User: How does this starting design, an 86-residue minibinder, sit on large ribosomal subunit protein uL10 from Campylobacterota?

Target: MTKNEKNEIIVELSKEFENSNAIVVADYKGTTHKQLEELRTMAKQNEVTVRVAKNSLVNLALEKAKLEKLELIQTNIFLWSEDQISACKVADKFSTEYKDSFFIKTGTIEKKTASLETIEAFAKLPSRDELLGMLAATWMAPLTNWTIGLDALRKSKEESA

Starting binder: DDLIDIFIRFLRRRPPVIAQQLAAALDDDDDDDDDEDDFEDEFRENMREFLDDVEDDDDHNPEKIEIMELIFRVVFKIFIDYLKKR

Predicted starting complex, target first:
């Protein structure tokens, strides 16, 4: 790989990492080509980017994106997404299905280094869209809808009558 | 308790600090950069007080609490970012 080819990869990865709020690092050594195709399909459906890359290039790209360098050893596959949840969910789901050949090591969430435990916790959250729906229904109604709350009470009386 | 259920209970508590943080986010402007550190500290303290009240177990795991605080902060940020786009 030439110096120019390495630099092009670093610049490309850096741009991707700047726009990412979750990056997950996993060991894929025992994973078959068919299993990797399943991962890439699942990732694409969830707007998660998946790429095999050399650790040194990834750390240079992280540094260029002003992110913390990661302790990367052995061969790794990298998953990332713009939101904080999707990459974690895809990696965790695949790791659960293929426990013997794919496992999560470390990553970055919200521009900060994240442990395996943290990534697994984020994987258990609802998707971003589900979470926004739950929050809007649960949290905003009392704050923004005192007028709507009064109207809902009026309608409830009309239906009960 | 499911983690999501606990998080929703935290949001529904509506302490004065959380209501103030929401009002500031809806205003879409922090006038002073120094206020960002103060908001984060106040939010963190309110979360810890709530988690201590709700998670009254014999097994107090500080690492689990810190992960939950990070999750709550991230979810809150997602919600604030959504409201700012409205």
């Amino acid at each position: 790989m030439t110096k120019n080819e390495k630099n092009e990869i670093i610049v490309e990865l850096s741009k991707e990492f700047e726009n990412s709020n979750a990056i997950v690092v996993a060991d894929y050594k025992g994973t078959t080509h068919k299993q990797l195709e399943e991962l890439r399909t699942m990732a694409k459906q969830n707007e998660v980017t998946v790429r095999v890359a050399k650790n040194s290039l990834v750390n240079l790209a992280l540094e260029k994106a002003k992110l913390e360098k990661l302790e990367l050893i052995q061969t790794n596959i990298f998953l990332w997404s713009e939101d904080q949840i999707s990459a974690c969910k895809v990696a965790d789901k695949f790791s659960t299905e293929y426990k013997d050949s794919f496992f999560i090591k470390t990553g970055t969430i919200e521009k900060k280094t994240a442990s395996l435990e943290t990534i697994e916790a984020f994987a258990k959250l609802p998707s971003r869209d589900e979470l926004l729906g739950m929050l809007a229904a649960t949290w905003m109604a009392p704050l923004t809808n005192w007028t709507i709350g009064l109207d809902a009470l009026r309608k409830s009386k009309e239906e009960s009558a | 308790d499911d983690l999501i259920d606990i998080f929703i209970r935290f949001l529904r508590r509506r302490p004065p600090v959380i209501a103030q943080q929401l009002a500031a986010a809806l205003d879409d402007d922090d006038d002073d950069d120094d206020d960002e550190d103060d908001f984060e500290d106040e939010f963190r303290e309110n979360m810890r007080e709530f988690l201590d009240d709700v998670e009254d177990d014999d097994d107090h795991n500080p690492e689990k609490i810190e992960i939950m605080e990070l999750i709550f902060r991230v979810v809150f940020k997602i919600f604030i970012d959504y409201l700012k786009k409205r």

Reply: It uses its first and third helices to cover a largely helical, nonpolar surface that includes target Phe122, Leu125, Leu131 and Leu135. Binder Lys77 adds a salt bridge to target Glu110. All structures and binding outcomes here are computed predictions, not measurements.

User: Take that design as the parent, the best so far. Could Ile8→Leu cost the binder some of its grip?

Reply: Ile8, in the first helix, rests against target Thr138. No, the predicted grip stays about as before, so the parent is unchanged. The pose shifts and leucine meets target Met134 instead, apparently an even trade.

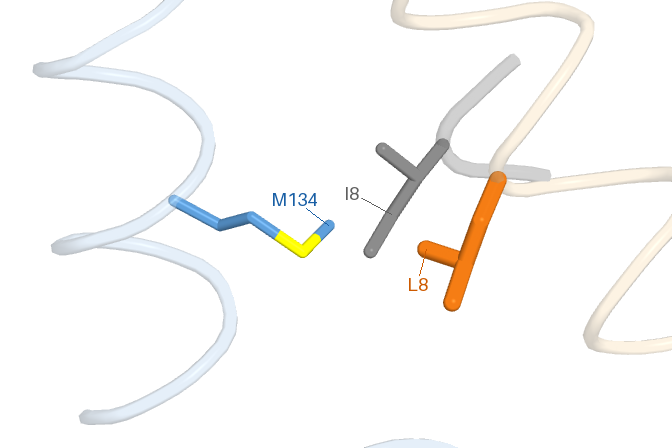
Ile8→Leu beside target Met134, with the old binder laid onto the new pose, the old side chain gray, the new one orange and target residues blue. Here and below, any dashes link polar atoms that lie close in one sampled model; only those that persist from model to model count as bonds in the text.

User: In which direction does Ile8→Asn push binding?

Reply: This puts a polar amide in place of the same isoleucine next to target Thr138. Predicted binding stays roughly put, and the mutation is not kept. In a shifted pose, asparagine only grazes target Met134. Both trials suggest that this parent depends little on position 8.

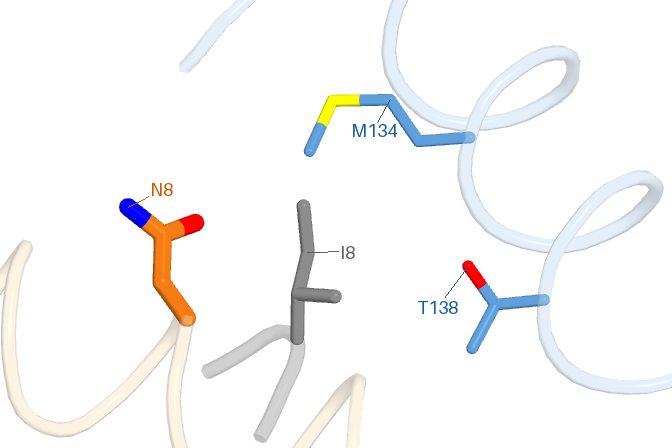
Ile8→Asn with target Met134 and Thr138.

User: Would dropping Phe79→Met from the panel mean missing a better binder?

Reply: Phe79, in the third helix, lies against target Leu135, Trp139 and Met140. No, drop it; predicted binding declines. The variant cannot be placed reliably, so its contacts are unknown. Flexible methionine may fill this nonpolar patch less well than a broad, rigid ring.

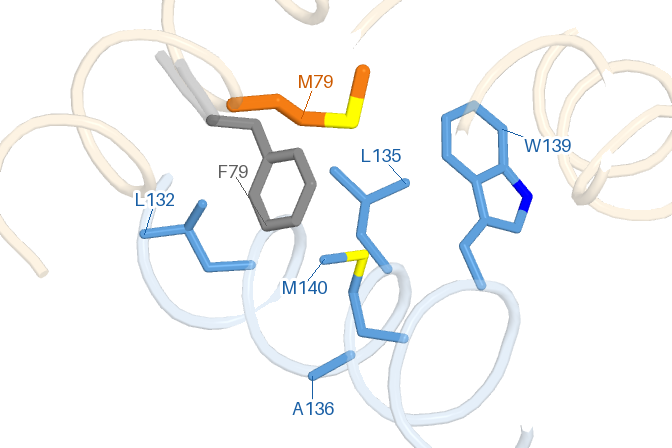
Phe79→Met with target Leu135, Trp139, Met140 and their neighbors.

User: Label Val74→Leu as gain, loss or neutral for binding.

Reply: Val74, also in the third helix, touches target Gln84, Glu110 and Phe122. The prediction is neutral, so valine stays. Leucine keeps target Gln84 and Phe122 and exchanges Glu110 for Ile85. The binder shifts, with gains and losses elsewhere that may cancel out.

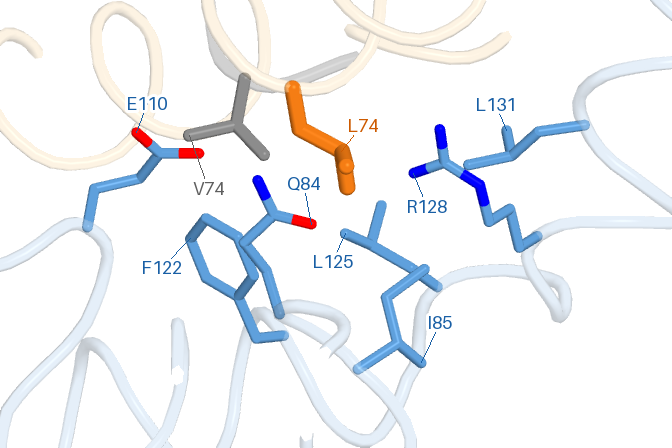
Val74→Leu among target residues including Gln84, Ile85, Glu110 and Phe122.

User: Is binding worse or better with Ile78→Tyr?

Reply: Ile78 extends from the third helix to target Gln84 and Leu132. Binding is predicted to be far better, and this variant becomes the parent. Tyrosine hydrogen-bonds to target Gln84, including its backbone, and nestles against Gln84, Ile85, Arg128 and Leu131. Its ring probably fills the site while its hydroxyl satisfies a polar edge. The pose also shifts, bringing binder Ile4 onto target Ala121 and Lys124, and binder Ile8 onto target Pro126.

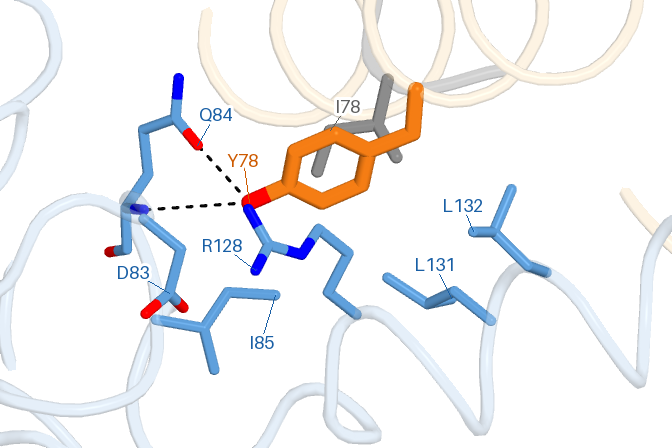
Ile78→Tyr with target Asp83, Gln84, Ile85, Arg128, Leu131 and Leu132.

User: Consider Phe7→Leu. Does it raise, lower or preserve binding?

Reply: In this parent, Phe7 of the first helix just brushes target Leu125. The mutation lowers predicted binding and is set aside. Leucine makes only faint contact with target Leu131, while binder Ile4 loses target Ala121 and binder Ile8 loses target Pro126. Other contacts appear, but the ring may help seat the first helix.

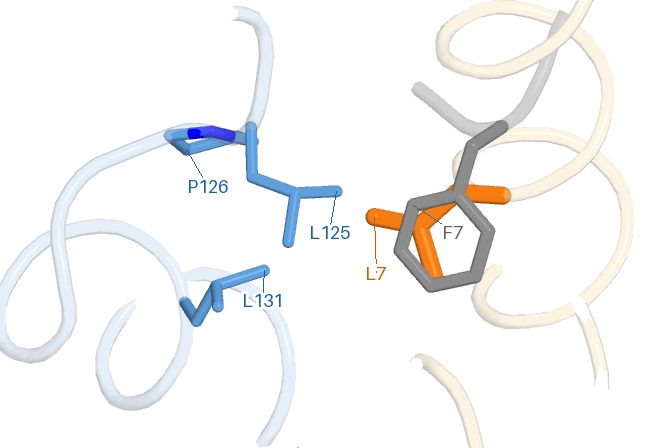
Phe7→Leu near target Leu125, Pro126 and Leu131.

User: Could Val74→Tyr weaken the binder's hold?

Reply: Val74 still sits among target Gln84, Glu110 and Phe122. Yes, the predicted hold loosens greatly, and valine is retained. No dependable pose emerges. Since leucine is tolerated in the starting design, the likely trouble is that tyrosine is too bulky for this space.

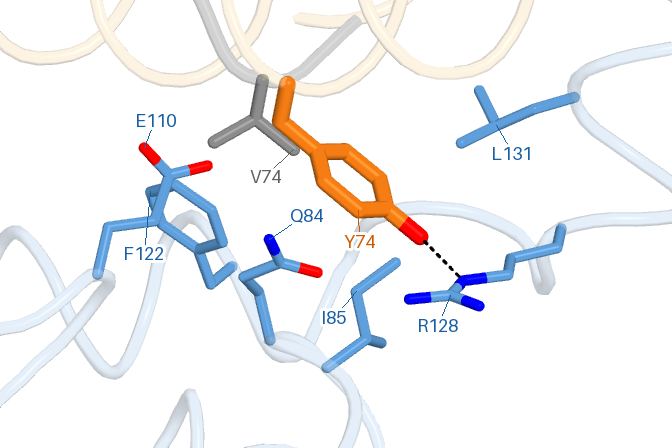
Val74→Tyr with target Gln84, Glu110, Phe122 and surrounding residues.

User: Which way does Tyr78→Asp move binding?

Reply: This removes the tyrosine that hydrogen-bonds to target Gln84 and touches Ile85, Arg128 and Leu131. Predicted binding moves sharply downward, so Tyr78 stays. The variant's placement is uncertain. Short, charged aspartate presumably cannot replace the ring's packing, and it is costly to bury.

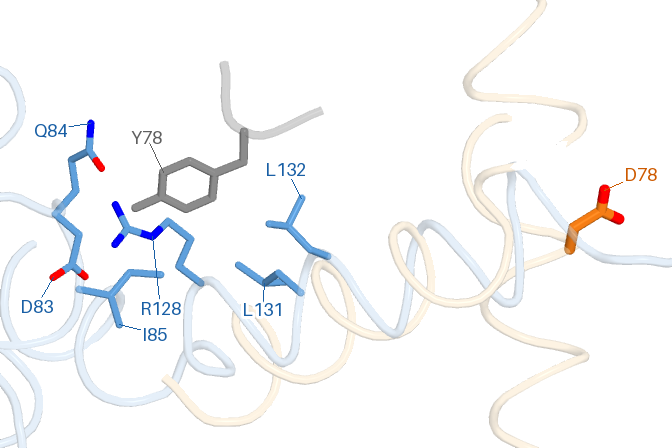
Tyr78→Asp laid onto the parent's pose, near target Gln84, Ile85, Arg128 and Leu131.

User: If I leave out Ile4→Ala, do I miss a better binder?

Reply: Ile4, early in the first helix, contacts target Ala121, Lys124 and Leu125. No, the variant is expected to bind about the same, and the parent stands. Alanine still reaches target Lys124 and Leu125, suggesting that the larger side chain adds little.

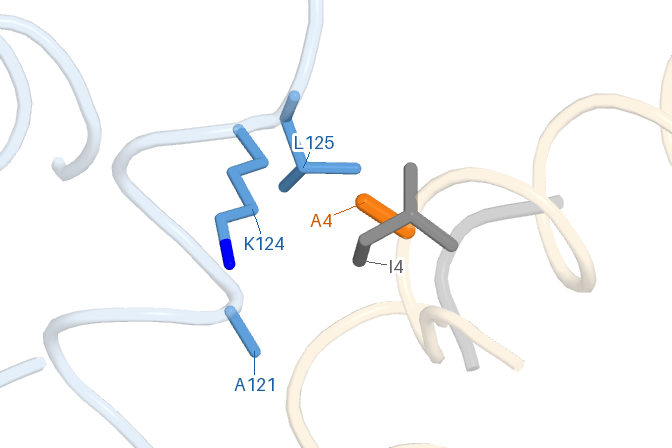
Ile4→Ala with target Ala121, Lys124 and Leu125.

User: Is Phe79→Arg a gain, a loss or neutral?

Reply: The parent's Phe79 leans on target Leu135, Trp139 and Met140. This is a large predicted loss, and it is not carried forward. There is no trustworthy pose to inspect, but a charge probably suits this oily patch poorly. With methionine also falling short, both shape and nonpolar character seem to matter.

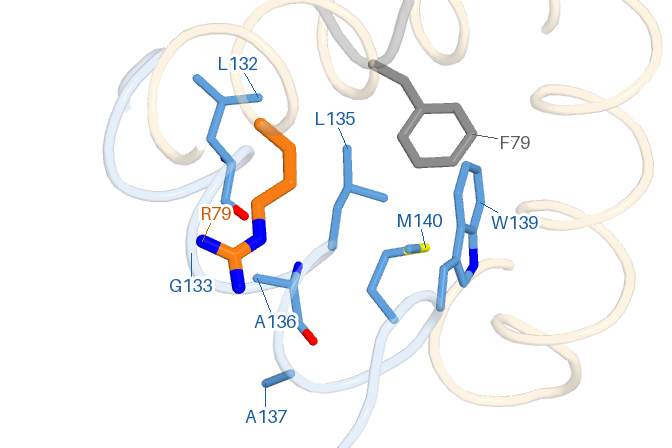
Phe79→Arg laid onto the parent's pose, near target Leu135, Trp139 and Met140.

User: Does Arg14→Trp make binding worse or better?

Reply: Arg14, in the first helix, has no consistent contact with the target. Modelled binding is worse, so arginine remains. Tryptophan finds no lasting partner either. The pose shifts, binder Ile4 and Ile8 lose contacts, and binder Val75 meets target Leu135, so the effect may be indirect.

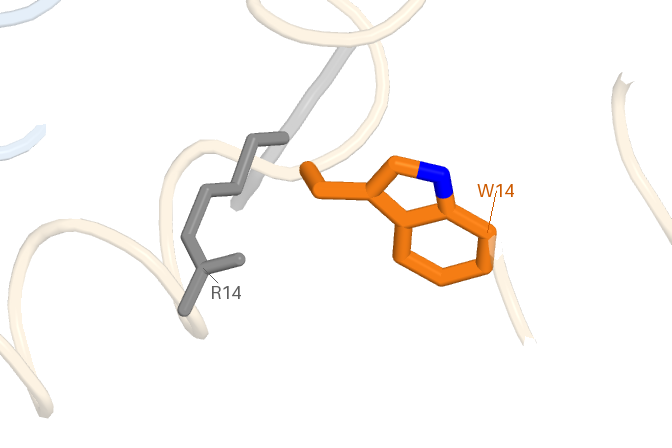
Arg14→Trp, with the old binder laid onto the new pose and no target residue close enough to draw.

User: Does Val74→Thr raise, lower or preserve binding?

Reply: This swaps a methyl for a hydroxyl in the valine touching target Gln84, Glu110 and Phe122. It lowers predicted binding severely and is discarded. Threonine still touches target Gln84 and Phe122 and even hydrogen-bonds to Glu110. That bond may not repay the cost of taking a hydroxyl out of water and losing nonpolar packing.

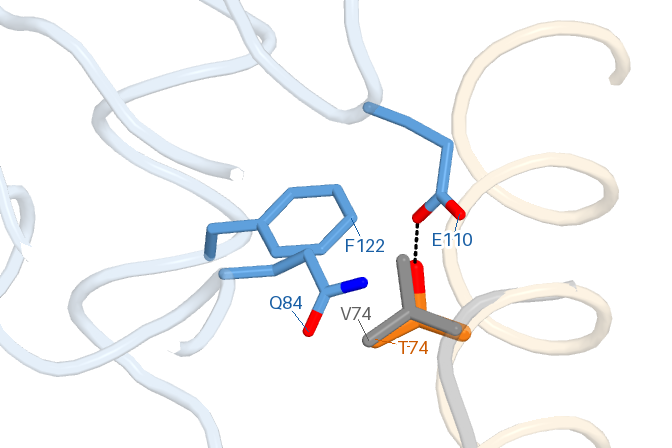
Val74→Thr with target Gln84, Glu110 and Phe122.

User: Might Val17→Lys cost the binder some grip?

Reply: Val17 belongs to the first helix and does not steadily touch the target. Yes, the computed grip loosens, and the parent is kept. Lysine makes no steady contact either, so the contacts do not explain the decline.

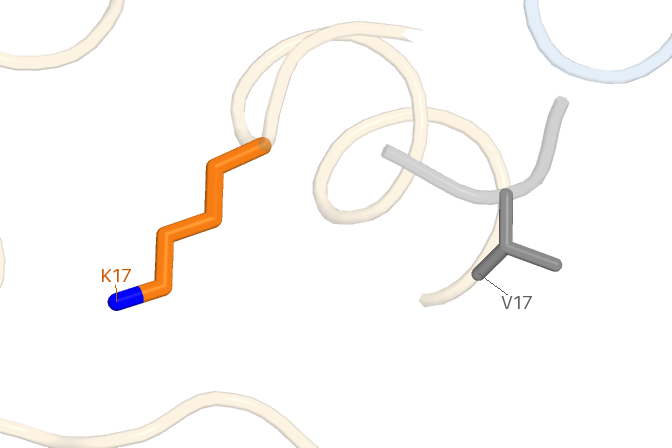
Val17→Lys, with the old binder overlaid on the new pose and no target residue within drawing range.

User: In which direction does Gln20→Trp send binding?

Reply: Gln20, further along that helix, also lacks a regular partner on the target. Predicted binding goes downward, so glutamine stays. Tryptophan does reach target Pro142, but that added contact leaves the loss unexplained.

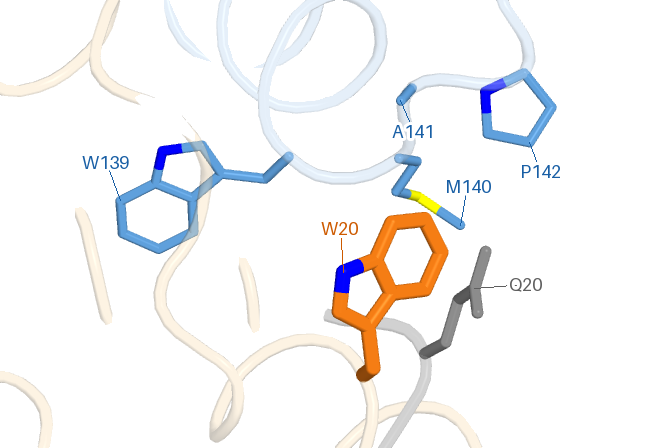
Gln20→Trp near target Trp139, Met140, Ala141 and Pro142, with the old binder laid onto the new pose.

User: Would skipping Pro15→Ile mean missing a better binder?

Reply: Pro15 sits in the first helix without a stable target contact. Yes, keep it; it is predicted to bind far better and becomes the parent. Isoleucine settles against target Met134, Leu135 and Thr138. As the pose shifts, binder Asp2 forms a salt bridge with target Lys124 and binder Pro16 meets target Thr138, though some contacts go, including binder Leu11 with target Trp139. The new nonpolar packing probably helps, and replacing proline may also let the backbone fit better.

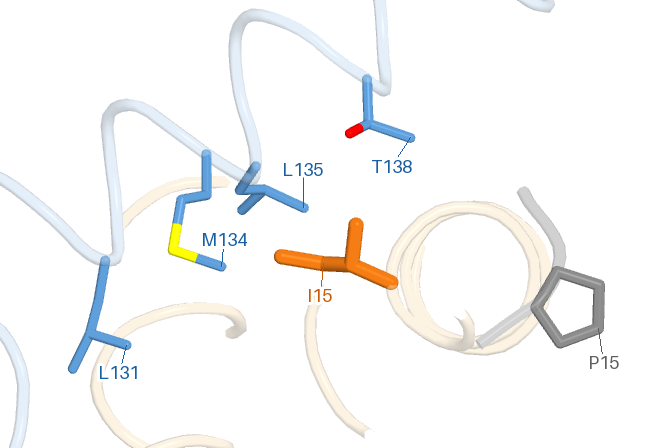
Pro15→Ile with target Leu131, Met134, Leu135 and Thr138, the old binder laid onto the new pose.

User: Which design comes out best overall?

Reply: The one carrying Ile78→Tyr and Pro15→Ile. It is predicted to bind far better than the start, and its interface is modelled with confidence.

Final binder: DDLIDIFIRFLRRRIPVIAQQLAAALDDDDDDDDDEDDFEDEFRENMREFLDDVEDDDDHNPEKIEIMELIFRVVFKYFIDYLKKR

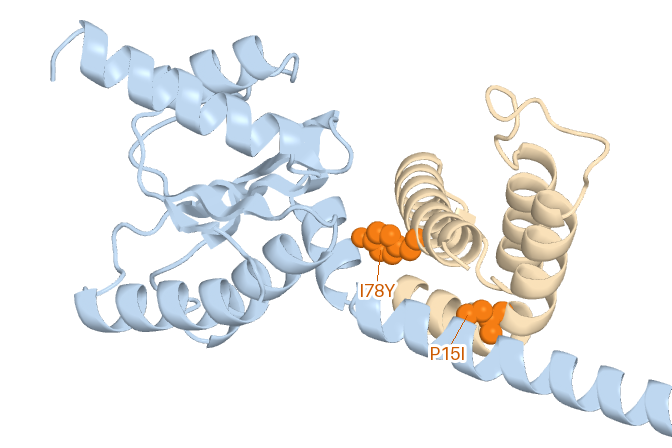
The whole final complex, with the target pale blue, the binder pale orange, and binder Ile15 and Tyr78 as orange spheres.

User: What does this target want from a binder?

Reply: The predictions favor a mostly nonpolar face on two helices, with a few well-placed polar groups. On the binder's third helix, they favor tyrosine at 78 to combine packing with hydrogen bonds to target Gln84, phenylalanine at 79 against target Leu131 and Leu135, and a modest nonpolar side chain at 74 beside target Phe122. On the first helix, they favor isoleucine at 15 against target Met134, Leu135 and Thr138, and phenylalanine over leucine at 7. Binder positions 4 and 8 tolerate the substitutions tried.

They disfavor tyrosine or threonine at binder position 74, aspartate at 78, and methionine or arginine at 79. They also argue against tryptophan at 14 or 20 and lysine at 17, even though the original residues there make no steady contact with the target.